User: The target is a DUF1840 domain-containing protein from Gammaproteobacteria.

Target sequence: MLVTFETQAHANITMFGEVAVTLLKLMGLSGTVPGALLAADVPAALERLRQAVAEQSDVPLDPAREPAAKDTGEERHVSLGHRALPLIKLLEDAAAAGQNVMWDNP

Starting nanobody, numbered sequentially: EVQLVESGGGLVQPGGSLTLSCAASGFTVSEHIMAWYRQAPGKKRELVAGIDQYGYLSYMDSVKGRFTISRDNAKNSVYLQMNSLRAEDTAVYYCARLKDGGGGGRSYIHWGQGTLVTVSS

The two are predicted to dock like this:
């Protein structure tokens, strides 16, 4: 499935459900879809996600990840960190604006 | 203008193989989540396989090990290799592109017209 994160303070961020659930759990949440995070809880969830990403920068999110034979280089970025960055930016904007964050299927 | 053109559907026996192709125009496939969905009669469309802008792959559980999604950026195309086909794989298969909305806006899926896959003895 796909999961879309939304807040009034930022453009939507969509990712695969298994990635989304992994990131939600790193935020200290259950990983249930759909769900919501109240504005008051956003700063703590953001900090948990930042901490987890800093600790796991080279860990792949899914073992089924295909090594792309058509990639132009061997820059294998940390899959967790690379996927988490857009969500971190969304959470930052939501925290600054005092807005809730919600996620559901698109 | 965004277009997604599927091809490669057809009739195949159980245990057979088929390759679906999706030729995209009006956008760059490597910049979006691209996916294959399928819809059997009377059922909801379901995500079969996807590839995101970072090269991360996703498969539904019932097709893992049998289906492979791939992307050819030079041809701006996405493919679904389907092996060990079963009667339950019979459906219309859709190429899909995910378009995220702005703040307060809605994300949506842009659909191709679909290609029919029939698995029957």
């Amino acid at each position: 499935m796909l999961v879309t994160f939304e807040t009034q303070a930022h453009a939507n961020i969509t990712m695969f459900g298994e990635v989304a659930v992994t990131l939600l759990k790193l935020m200290g949440l259950s990983g249930t879809v759909p769900g919501a995070l109240l504005a008051a809880d956003v700063p703590a969830a953001l900090e948990r996600l930042r901490q987890a990403v800093a600790e796991q920068s080279d860990v792949p999110l899914d073992p089924a990840r295909e090594p792309a034979a058509k990639d132009t280089g061997e820059e294998r970025h940390v899959s967790l960190g690379h996927r988490a960055l857009p969500l971190i930016k969304l959470l930052e904007d939501a925290a600054a604006a005092g807005q809730n964050v919600m996620w559901d299927n698109p | 203008e965004v277009q997604l053109v599927e091809s490669g559907g057809g009739l195949v026996q159980p245990g057979g193989s088929l390759t679906l192709s999706c030729a995209a125009s009006g956008f760059t496939v490597s910049e979006h989540i691209m996916a294959w969905y399928r819809q059997a009669p009377g059922k909801k469309r379901e995500l079969v396989a996807g590839i995101d802008q970072y090269g991360y792959l996703s498969y539904m559980d019932s097709v893992k090990g049998r289906f492979t999604i791939s992307r050819d950026n030079a041809k701006n195309s996405v493919y679904l290799q389907m092996n060990s086909l079963r009667a339950e794989d019979t459906a219309v298969y859709y190429c899909a592109r995910l378009k995220d909305g702005g703040g307060g806006g809605r994300s949506y899926i842009h659909w191709g017209q679909g290609t029919l896959v029939t698995v029957s003895s």

Model: All structures and outcomes here are computed predictions, plausible but not verified by measurement.

User: Real talk, is I33L in the binder bad news for binding?

Model: No, good news: predicted binding rises. In CDR1, isoleucine rests against target L2, T14 and F16. Leucine keeps L2 and F16 and trades T14 for M15, while binder Y54 picks up target P86. Branching farther from the backbone may suit this largely hydrophobic patch. This mutant becomes the parent.

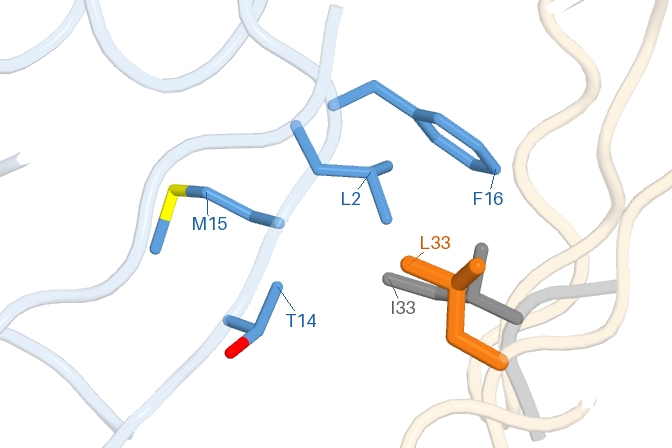
I33L beside target L2, T14, M15 and F16, with the old side chain gray, the new one orange and target residues blue. These views use one predicted model apiece and draw its polar contacts as dashes; the text counts only contacts that most of the models share.

User: Suppose someone swaps in G50V, S58V, G102L and G103H. Is that an upgrade?

Model: No, a large predicted downgrade, so the parent stays. Valine cannot make the side-chain hydrogen bond from binder S58 to target E18, and three glycines that skim the target gain bulk. With no reliable pose for the mutant, the cause remains open.

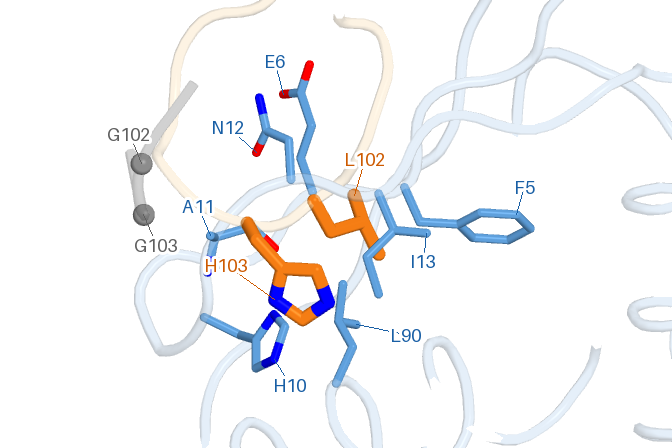
G102L and G103H laid onto the parent's pose, near target H10, A11 and N12.

User: Would the mutant with L33V, D100W, G101H and G103H bind weaker than the parent, or stronger?

Model: Much weaker, by prediction, and it is dropped. In the parent, CDR3's D100 hydrogen-bonds to both the backbone and side chain of target T14, and binder G101 pairs backbones with target N12. Large rings may disrupt this close fit, but the mutant has no dependable pose to confirm that.

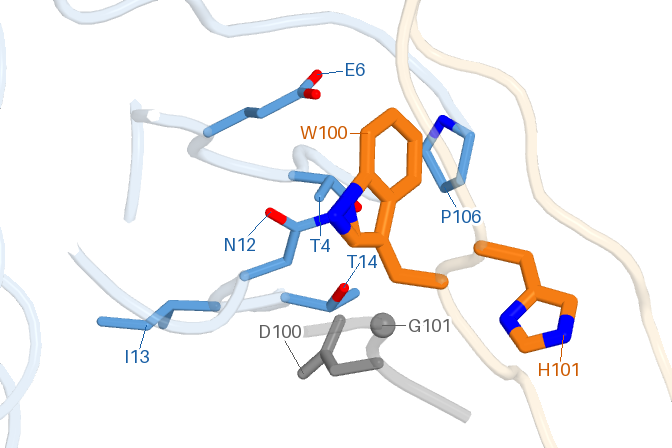
D100W and G101H near target N12, I13 and T14.

User: Thinking about Y54G, S58R and G102Y. Worth it?

Model: Probably not; binding is predicted to fall sharply. The binder gives up the ring that meets target P86 and the serine that bonds to target E18, and adds bulk near target H10 to N12. The mutant cannot be placed with confidence, and no single substitution can be blamed.

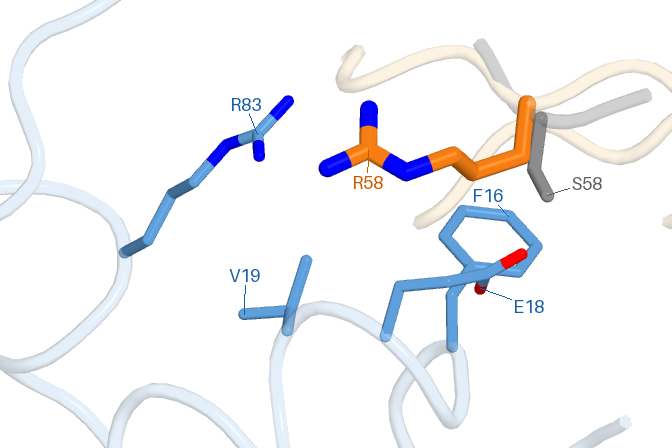
S58R near target F16, E18, V19 and R83.

User: Briefly: I51L, L57H, L98I and G104A, and binding?

Model: They impair predicted binding. Binder residue 57 moves from target E75 to G73, and residue 98 keeps target L2 and T14 but loses P106. Positions 51 and 104 remain marginal contacts. New hydrogen bonds from binder Y56 and G103 to the backbones of target H82 and H10 apparently do not compensate.

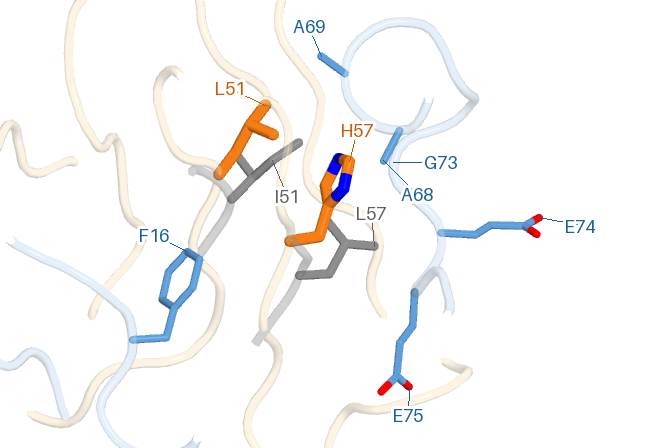
L57H and I51L near target F16, G73 and E75.

User: Can you assess whether L33I, L98H, G103T and G105F make a better or a worse binder?

Model: A worse binder is predicted. Binder residue 33 loses target M15, the more polar H98 keeps only target L2, and F105 loses glycine's backbone hydrogen bond to target N12. Binder Y54 also leaves target P86. These losses seem to outweigh a new bond from binder T103 to the backbone of target A11.

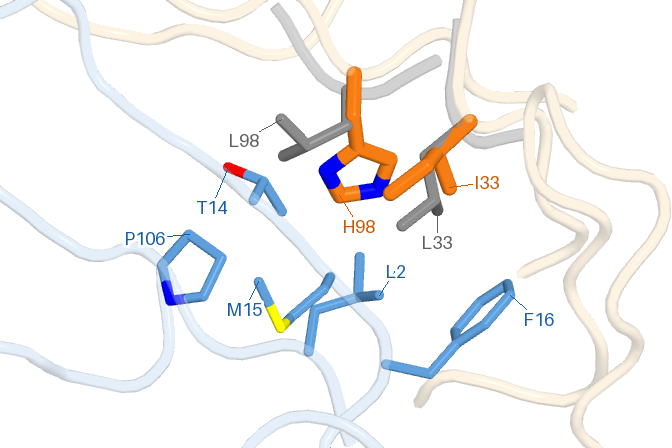
L33I and L98H near target L2, T14, M15, F16 and P106.

User: Are S58Y, L98I and G103A bad news for binding?

Model: No, binding is expected to rise, and this is the new parent. Binder Y58 exchanges serine's hydrogen bond to target E18 for packing against both E18 and F16. Binder A103 settles against target H10, I98 holds target L2 and T14 without P106, and Y56 bonds to the backbone of target H82. Added packing may offset binder D61 approaching the like-charged target E18, though the credit cannot be divided.

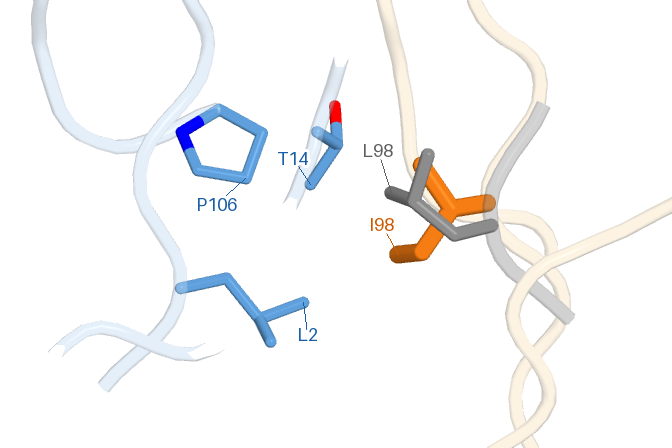
L98I near target L2, T14 and P106.

User: Suppose Y56W goes in alone. An upgrade?

Model: More of a wash, by prediction, so the parent keeps tyrosine. Tryptophan retains target F16 and V78 and adds V19, but gives up packing on R83 and hydrogen bonds to the H82 and R83 backbones. Binder D52 gains a salt bridge with target R83. The gains and losses appear to cancel.

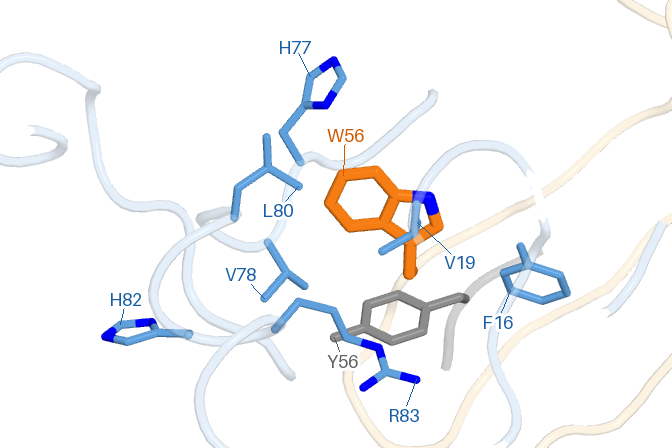
Y56W near target F16, V19, V78, H82 and R83.

User: Would the mutant with L33I, D52P, L57F and G104T bind weaker or stronger?

Model: Far weaker is the prediction, with no trustworthy pose. In the parent, D52 lies against target F16, while L57 and G104 only graze the target. Proline might distort CDR2, and threonine might restrict CDR3, but neither effect is isolated.

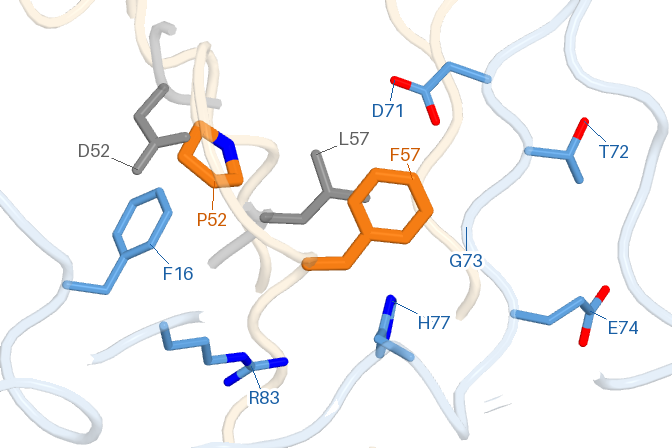
L57F and D52P near target F16, H77 and R83.

User: Thinking about L33I, I98V, A103Y and G105H. Worth it?

Model: Probably not; modelled binding falls. Binder I33 loses target M15, the shorter V98 and framework L47 both lose target L2, and Y56 loses its bond to target H82. Binder Y103 spreads over target A9 to A11, and H105 keeps the backbone bond to target N12. Thinner hydrophobic cover around target L2 is one possible cause.

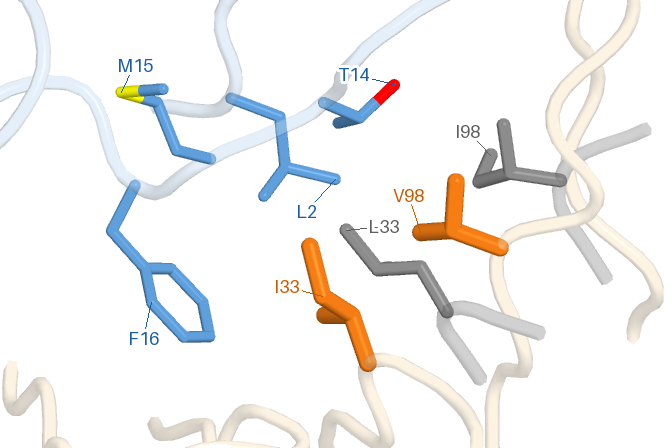
L33I and I98V near target L2, T14, M15 and F16.

User: Briefly: L33W, Y58S and S107D?

Model: They severely impair predicted binding, and no convincing pose emerges. Tryptophan may be too large for binder L33's place on target L2, T14, M15 and F16. Y58S removes a ring from target F16, and aspartate cannot donate a hydrogen bond to target N12 as binder S107 can. Any of these could contribute.

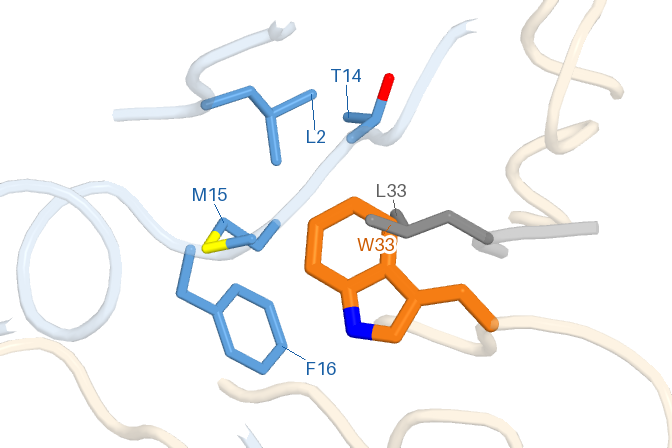
L33W near target L2, T14, M15 and F16.

User: Does G104A alone make a better or a worse binder?

Model: A much worse one, as modelled. The glycine only brushes target T7 and Q8, and alanine makes no lasting contact, yet the pose shifts. Binder L33 loses target T14, and Y56 loses target V78 and H82, despite gains at binder Y54 and G105. The loop probably needs a backbone shape that glycine adopts more easily.

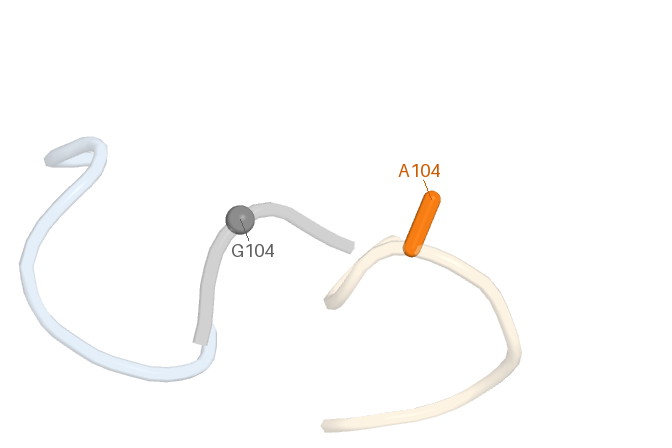
G104A, with the old binder laid onto the new pose and no target residue near enough to draw.

User: Real talk, are Q53E, Y56W, G102E and I109F bad news?

Model: No, predicted binding rises, and all four pass into the new parent. Binder W56 lies against target F16, V19, H77, L80 and R83, and bonds to the backbone of V78 in place of H82 and R83. Binder F109 reaches target L2 as well as P106. Binder Y54 pairs backbones with target V78, D52 forms a salt bridge with target R83, and D61 no longer sits close to target E18. The new glutamates make little or no contact. Since Y56W alone is neutral, the gain seems to need at least one of its companions.

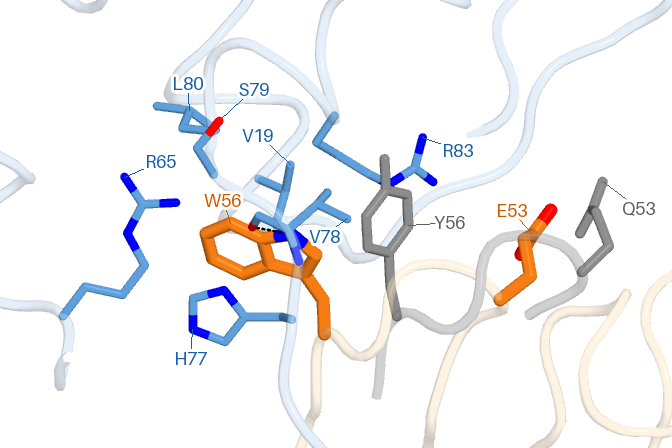
Y56W and Q53E near target V19, H77, V78, L80 and R83.

User: Suppose someone swaps in W56Y, A103P and F109L. An upgrade?

Model: No, a predicted downgrade. Binder Y56 gains a hydrogen bond to target E18 but loses H77, L80, R83 and the bond to V78. Binder Y54 loses its bond to target V78 too, and L109 scarcely reaches target L2 and leaves P106. Binder P103 adds target A11. The smaller side chains at 56 and 109 may fill their sites less well.

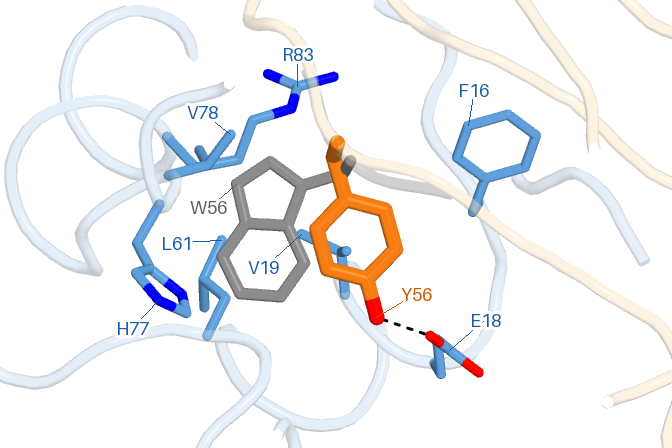
W56Y near target F16, E18, V19, V78 and R83.

User: Would the W56F mutant bind weaker than the parent, or stronger?

Model: Weaker, the prediction says. Phenylalanine keeps target F16, V19 and R83 but exchanges H77 and L80 for L61 and V78. The hydrogen bonds from binder residues 56 and 54 to target V78 both disappear. In this parent, tryptophan's larger ring and its NH donor both seem useful.

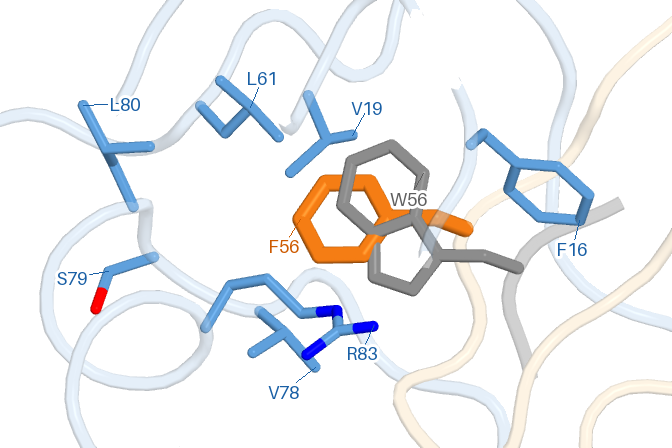
W56F near target F16, V19, L61, V78 and R83.

User: Thinking about A103P alone. Worth it?

Model: Not for binding; no real change is expected, so alanine stays. Proline keeps target H10 and adds A11 without evident benefit. This suggests that the earlier loss with W56Y and F109L comes from one or both of those substitutions.

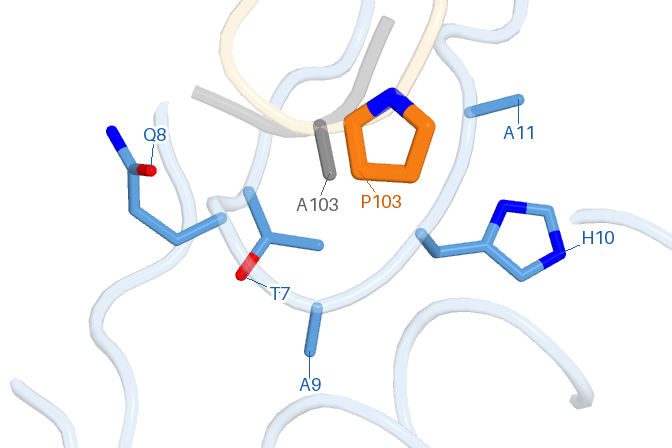
A103P near target A9, H10 and A11.

User: Briefly: G105D and binding?

Model: It impairs computed binding. The backbone hydrogen bond to target N12 goes, and binder D100 loses its packing on target N12 and I13 and its bond to the T14 backbone. Binder Y108 gains target E6 and P106, and A103 gains target Q8, so CDR3 appears to rearrange at the expense of better contacts.

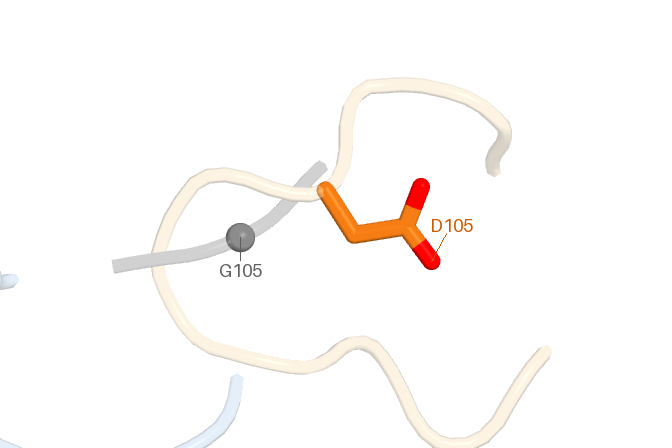
G105D, with no target residue close enough to draw.

User: Which design is best overall, and what does this target want?

Model: The best carries I33L, Q53E, Y56W, S58Y, L98I, G102E, G103A and I109F. It has a confidently modelled interface and is predicted to bind far better than the starting nanobody.

Its sequence: EVQLVESGGGLVQPGGSLTLSCAASGFTVSEHLMAWYRQAPGKKRELVAGIDEYGWLYYMDSVKGRFTISRDNAKNSVYLQMNSLRAEDTAVYYCARIKDGEAGGRSYFHWGQGTLVTVSS

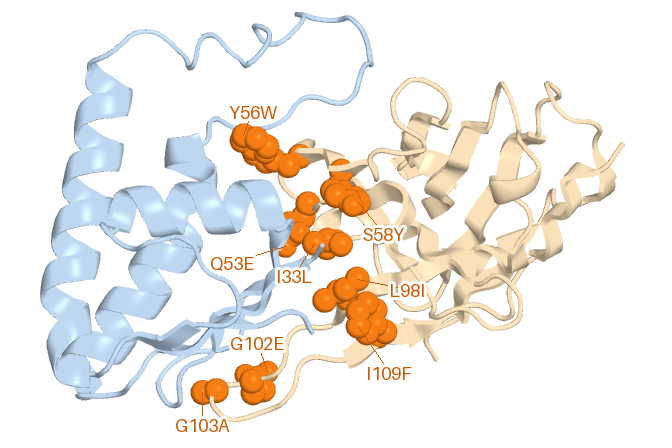
The final complex, with the target pale blue, the binder pale orange and side chains that differ from the start as orange spheres.

The predictions favor hydrophobic cover over target L2, T14, M15 and F16. The binder supplies it with leucine at 33 and 47, isoleucine at 98 and aromatic rings at 58 and 109, though only L33's benefit is isolated. In CDR2, they favor tryptophan at 56 once its companion substitutions are present, with binder Y54 bonding to target V78 and an acidic D52 facing target R83.

In CDR3, they favor keeping the hydrogen bonds from binder D100, G101, G105 and S107 to target N12 and T14, while position 103 accepts alanine or proline. Mutants with bulky residues at 100 and 101, tryptophan at 33 or proline at 52 fare badly, though always alongside other substitutions. The clearest things to avoid are reducing binder W56 to phenylalanine and replacing the glycines at 104 and 105, where even one added methyl group at 104 sharply lowers predicted binding.